The chemical problem at this site is to satisfy an exposed strand backbone while covering nonpolar side chains that lie among charged ones. The target is a PB1 domain-containing protein from Rotaria, possibly represented here by just one domain. All structures and binding effects below come from computation, not measurement.

Target sequence: MVLFDLMMLSLLEVKSKFGAEFRRFELDRKNPIKFDDFHKLIEDLHGLQNIAFHITYLDKDGELLSINNDTIIEHMLRVYSGLLRIFVQRKGKEIVCQLDRETD

Starting minibinder: NNFLDELKRRAHLVFRDKNGKIIRIVLLPPGVKFKESKKIAIREIRALAKKMGLKESEIIATLYFKDPSTPPLSMRIEGDKLIMKFEDQ

Computed backbone of the complex, before any changes:
């Protein structure tokens, strides 16, 4: 039981959003994935072959951070607990949001 | 001097007119959340448009994040929509 609990604590659950598409997967905290492999994983999950995209997440303080190197991946695996939400966006595409009427 | 050093360390907004000229720079409070940064940008675009007699769509706000590895985010208002784009290459 203790070993099973330690294995579950070694995993980071990730929810990836590309437009309206959501995918879930887990990462091993003890054996950090390299950025190139992470990028390929996201590419395969969302079917983004031959499409330039970037990946961001909101950190625990609400700041938007880019996932673009091994150091950022190691940091996010070290500090995040619970569900990590990431955002996948095609490069060069505009993002359209409806304005909140209350801000008028 | 000290203002330029603060720009390098803190998230900030740069507002430009349709010709690309900077018309306002706002240092954001330390620890500001992304959603609050968007609200500030929208409010300032509307205020600048009113003050300068410009259409809201003629003002582009660019958010520079504290972490320079995050690409800047341009923002403009088109009617009832906020149009955003990351300025990455």
């Amino acid at each position: 039981m203790v070993l099973f609990d330690l294995m579950m604590l070694s995993l980071l659950e990730v929810k990836s959003k590309f437009g309206a598409e959501f995918r879930r997967f887990e990462l091993d905290r003890k054996n950090p994935i390299k950025f190139d492999d992470f990028h390929k994983l996201i590419e395969d999950l969302h079917g983004l072959q031959n499409i330039a995209f970037h990946i961001t997440y909101l950190d625990k303080d609400g700041e938007l951070l880019s996932i673009n190197n091994d150091t950022i991946i190691e940091h996010m695996l070290r500090v995040y607990s619970g569900l990590l939400r990431i955002f996948v966006q095609r490069k060069g595409k505009e993002i359209v949001c409806q304005l909140d009427r209350e801000t008028d | 001097n000290n203002f330029l050093d603060e720009l390098k360390r803190r998230a900030h907004l740069v507002f430009r007119d349709k010709n690309g000229k900077i018309i306002r720079i706002v240092l954001l409070p330390p620890g500001v959340k992304f959603k609050e940064s968007k609200k500030i940008a929208i409010r300032e675009i509307r205020a600048l448009a009113k003050k300068m007699g410009l259409k809201e769509s003629e003002i582009i706000a660019t958010l520079y994040f504290k972490d320079p590895s995050t690409p800047p985010l341009s923002m403009r208002i088109e009617g009832d929509k906020l149009i955003m784009k990351f300025e990455d290459q």

In the starting model, binder residues 80 to 84 pair with the target backbone from I95 to L99, while the binder's F34, F65 and F86 gather around the target's L64. Each candidate is built on the incumbent, the best design so far, and compared with it. All replacements are in the binder.

The first candidate, D88→S, is predicted to destabilize the complex. Aspartate in this terminal loop hydrogen-bonds to the target's H54 and rests against its K91, whereas serine only grazes K91 and G92. The shorter, neutral side chain probably lacks the reach to secure this end of the interface.

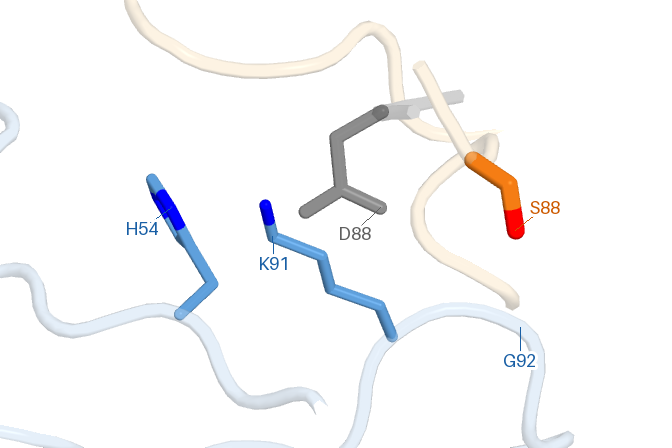
D88→S beside target H54, K91 and G92, with the old side chain gray, the new one orange and the target's residues blue. Throughout, dashed lines are the polar contacts of just the one model drawn; the description keeps to bonds found in a majority of the models.

With K81→I and D88→G, the binder is expected to bind more loosely. Isoleucine keeps lysine's contact with the target's V96 along the paired strand, but glycine makes no lasting contact. Losing the bond to target H54 is again a plausible cause, though the two replacements cannot be separated.

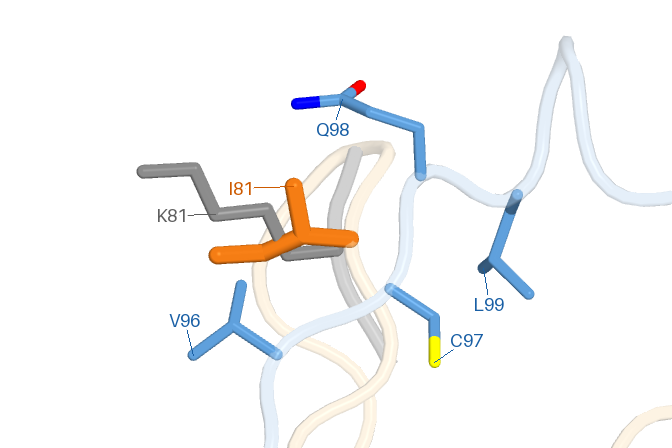
K81→I beside target V96, C97, Q98 and L99.

F65→A with K81→D shifts predicted binding unfavorably. Alanine in the loop hardly reaches the target's L64, which phenylalanine covered. Aspartate still meets target V96, but its binder neighbor D80 loses a hydrogen bond to target Q98. Either lost nonpolar cover or the adjacent negative charges could be responsible.

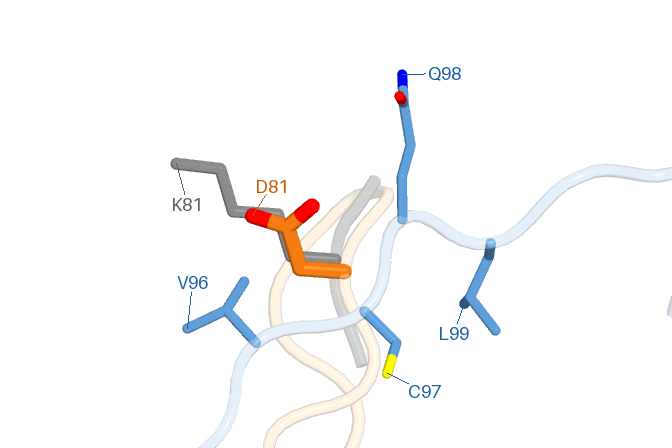
K81→D beside target V96, C97, Q98 and L99.

Predicted affinity after K66→V and K85→E is reduced. Loop position 66 only brushes the target's E63 with either side chain. On the strand, lysine 85 lay against target G92 and E94; glutamate loses G92 and brings its negative charge close to E94, making repulsion the likeliest explanation.

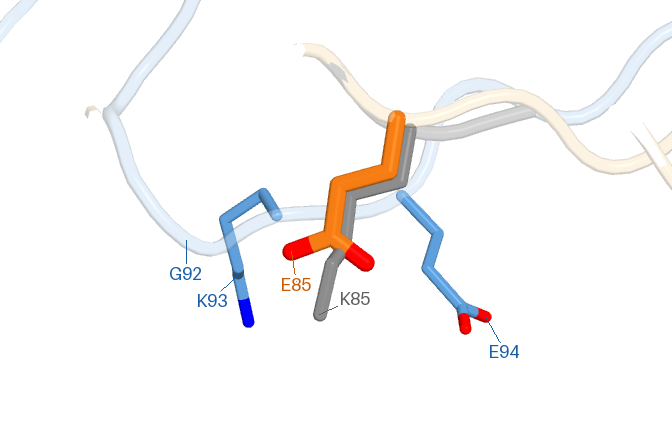
K85→E beside target G92, K93 and E94.

With D67→A in place, the modelled target is engaged better, and this candidate becomes the incumbent. Aspartate in this loop skims the target's L65 and I72, and alanine skims its E63 and L65. No firm contact appears, so the benefit may come from removing a negative charge near acidic and nonpolar groups.

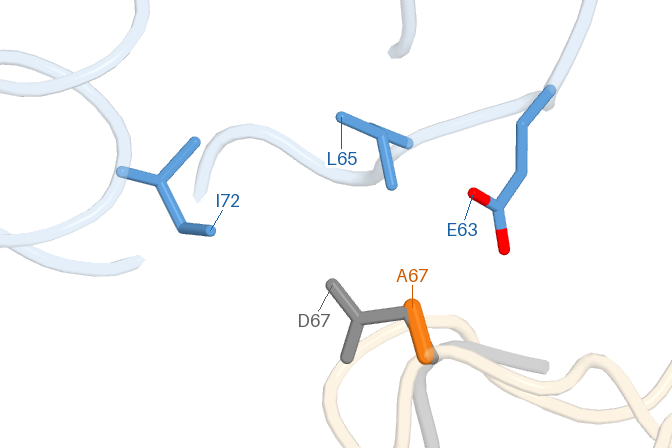
D67→A beside target E63, L65 and I72.

F3→L together with A67→N is predicted to stabilize the complex, and both are carried forward. Position 3, in the first helix, has no persistent target contact before or after. Asparagine settles against the target's L65, offering more surface than alanine without aspartate's charge. That could explain the gain, but a contribution from L3 cannot be excluded.

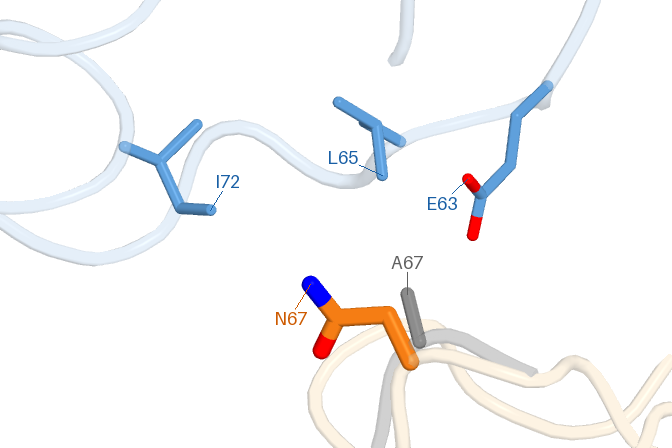
A67→N beside target E63, L65 and I72.

The candidate with G79→Q and I83→L is expected to bind much like the incumbent and is not kept. Loop position 79 trades a glancing contact with target L99 for one with R101. On the strand, leucine lies against target E94 and V96 just as its isomer did.

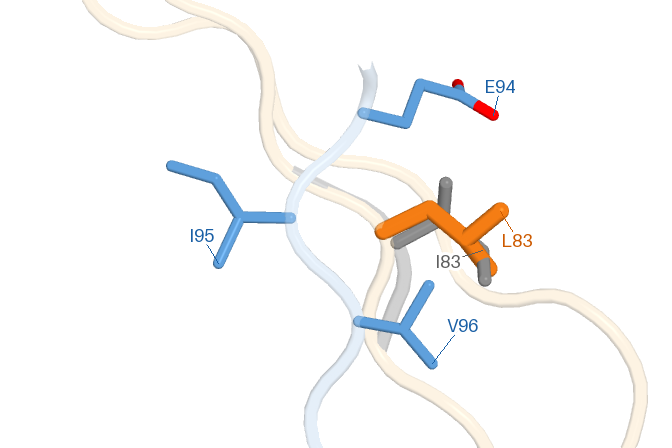
I83→L beside target E94, I95 and V96.

K33→S with F86→Y moves computed binding in an unfavorable direction. Serine preserves the loop's contact with target G62. In the incumbent, F86 sits among the target's H54, T56, L64 and I95; tyrosine keeps all but T56. Its hydroxyl may fit poorly in this partly nonpolar hollow.

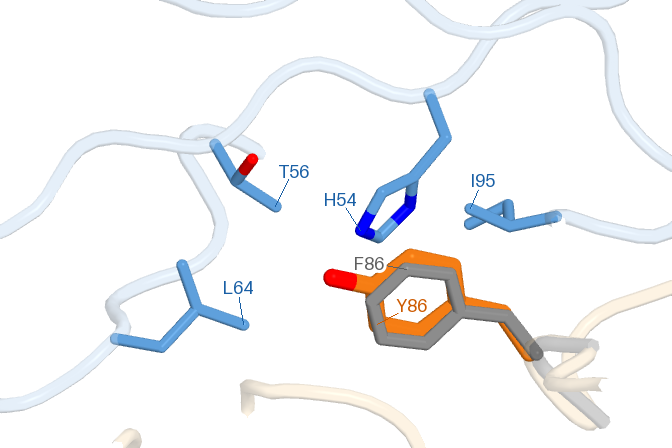
F86→Y beside target H54, T56, L64 and I95.

Predicted affinity after F86→Y and Q89→L is greatly reduced. Tyrosine again loses target T56, this time touching the target's own Q89. The binder's last residue gives up a faint contact with target G92, and binder D88 lets go of target H54 and K91. Two setbacks cast suspicion on tyrosine, although neither tests it alone.

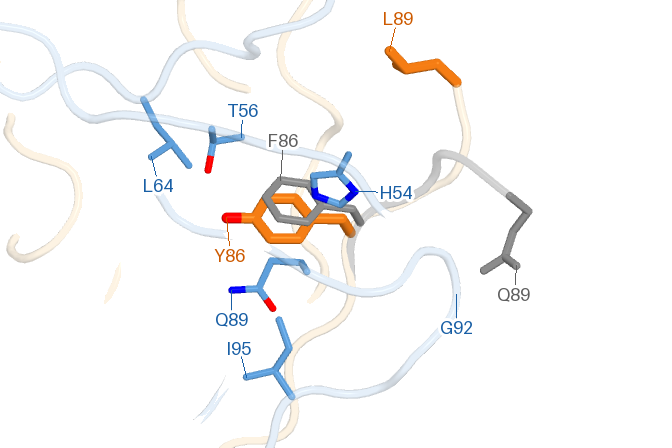
F86→Y and Q89→L beside target H54, T56, L64, Q89, G92 and I95.

With T70→Y, the target is engaged far worse in the prediction. Threonine in this loop hydrogen-bonds to the backbone of target L64 and S66. The tyrosine design has no reliable modelled position on the target, so its contacts cannot be read. A bulky ring presumably cannot stand in for a small hydroxyl held so close to the backbone.

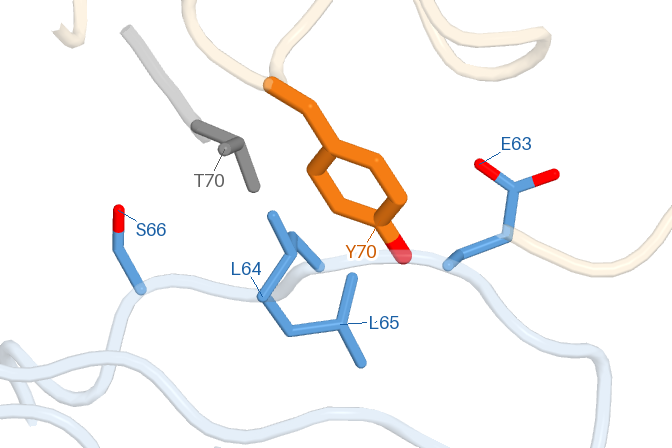
T70→Y beside target E63, L64, L65 and S66.

F34→A with R76→N is predicted to destabilize the complex severely. F34, in the second helix, covers the target's L58 and L64 and makes a backbone hydrogen bond to its G62, while R76, on the fourth strand, forms a salt bridge with target E94. With both the ring and the charge gone, the binder cannot be placed with confidence, and either loss may matter.

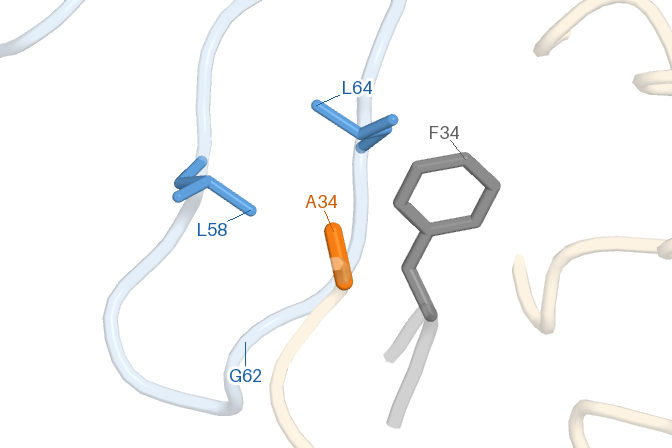
F34→A beside target L58, G62 and L64.

With S69→H, the binder is expected to hold the target more loosely. Both residues make the same backbone hydrogen bond from this loop to target N68, and histidine adds no contact. The contacts leave the decline unexplained.

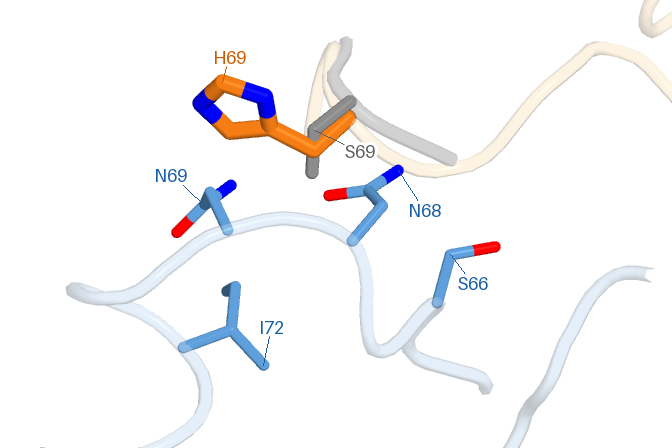
S69→H beside target S66, N68, N69 and I72.

H12→R with D88→E leaves predicted binding about where it was, and the incumbent stays. Position 12, on the first strand, makes no sustained target contact either way. Glutamate stays against target K91 and exchanges the hydrogen bond to H54 for one to the G92 backbone, while binder K66 gains a salt bridge with target E63. Unlike serine or glycine, a second acid seems able to do aspartate's job.

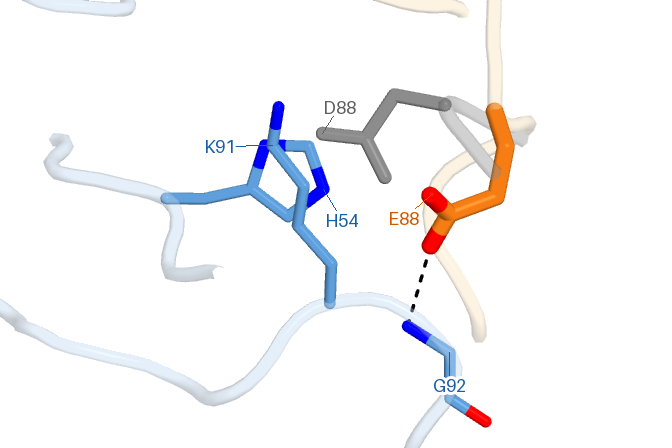
D88→E beside target H54, K91 and G92.

Computed affinity after K66→E and L82→V is sharply reduced. Valine retains the strand's backbone bond to target C97 and its contact with L99, and position 66 remains on the fringe of target E63. The contacts do not account for so large a drop, though repulsion from E63 or thinner cover of L99 could contribute.

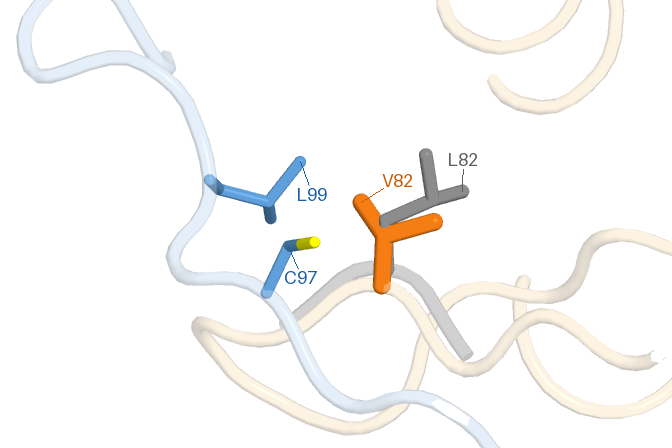
L82→V beside target C97 and L99.

With F34→I and F65→I, the modelled target is engaged much worse than by the incumbent. Both phenylalanines lay against target L64, and without them no dependable binding arrangement emerges. Isoleucine is also nonpolar, so ring size or shape probably matters at one or both positions.

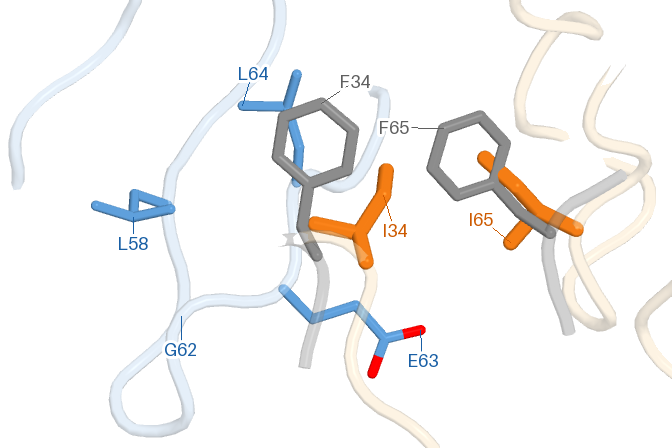
F34→I and F65→I beside target L58, G62, E63 and L64.

K81→T is predicted to leave the complex essentially unchanged and is not adopted. Threonine, well suited to strands, touches target V96 as lysine does, suggesting that the positive charge is dispensable here.

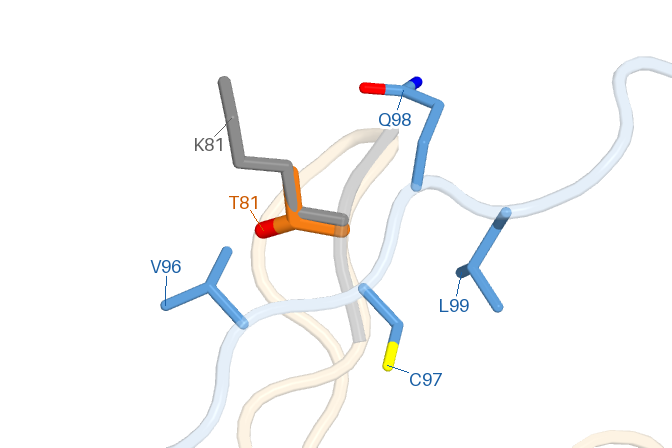
K81→T beside target V96, C97, Q98 and L99.

With S69→Y and K81→T, the binder is expected to bind more tightly, and both replacements are kept. Tyrosine preserves the backbone bond to target N68 and lays its ring against target N69 and I72, contacts that histidine did not make. Nearby, binder N67 gains hydrogen bonds to target E63 and the L64 backbone. T81 stays on target V96, although binder D80 loses its bonds to target Q98. Since K81→T alone changed little, tyrosine is the likely source of the gain.

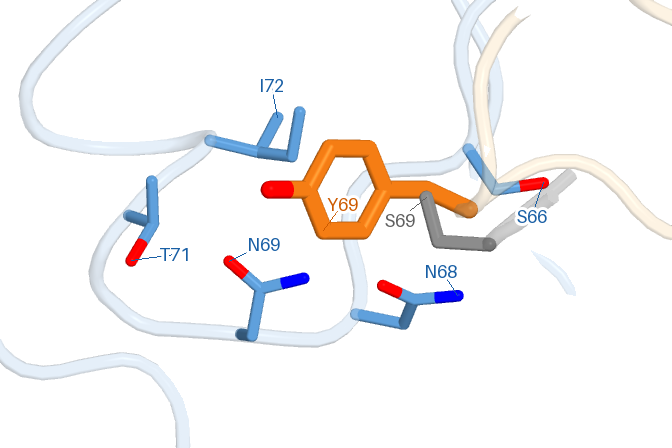
S69→Y beside target S66, N68, N69, T71 and I72.

This last candidate is the best overall and is predicted to bind far better than the start, with a confidently modelled interface. It carries F3→L, D67→N, S69→Y and K81→T.

Final sequence: NNLLDELKRRAHLVFRDKNGKIIRIVLLPPGVKFKESKKIAIREIRALAKKMGLKESEIIATLYFKNPYTPPLSMRIEGDTLIMKFEDQ

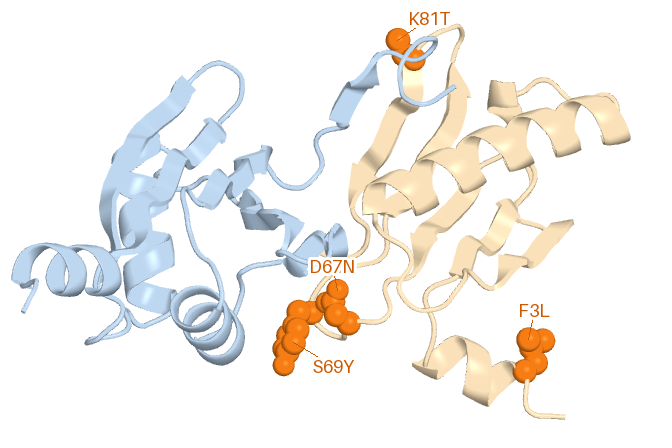
The final complex, with the target pale blue, the binder pale orange and side chains that differ from the start shown as orange spheres.

The predictions favor a binder that pairs its backbone with the target's I95 to L99 and surrounds target L64 with phenylalanines at binder positions 34, 65 and 86. Along the paired strand, they support keeping leucine at 82, with room for isoleucine or leucine at 83 and lysine or threonine at 81. Binder R76 and K85 complement target E94. Much of this evidence comes from paired replacements, so individual contributions remain uncertain.

The clearest preferences lie in the binder loop facing target E63 to I72: a neutral residue at 67, with asparagine in the best design, tyrosine rather than histidine at 69, and threonine rather than a bulky ring at 70. An acid at 88 also appears preferable, although it has no firm contact in the final model. The predictions argue against placing negative charge near target E63 or E94, shrinking the rings around target L64, or adding a hydroxyl to the binder's F86.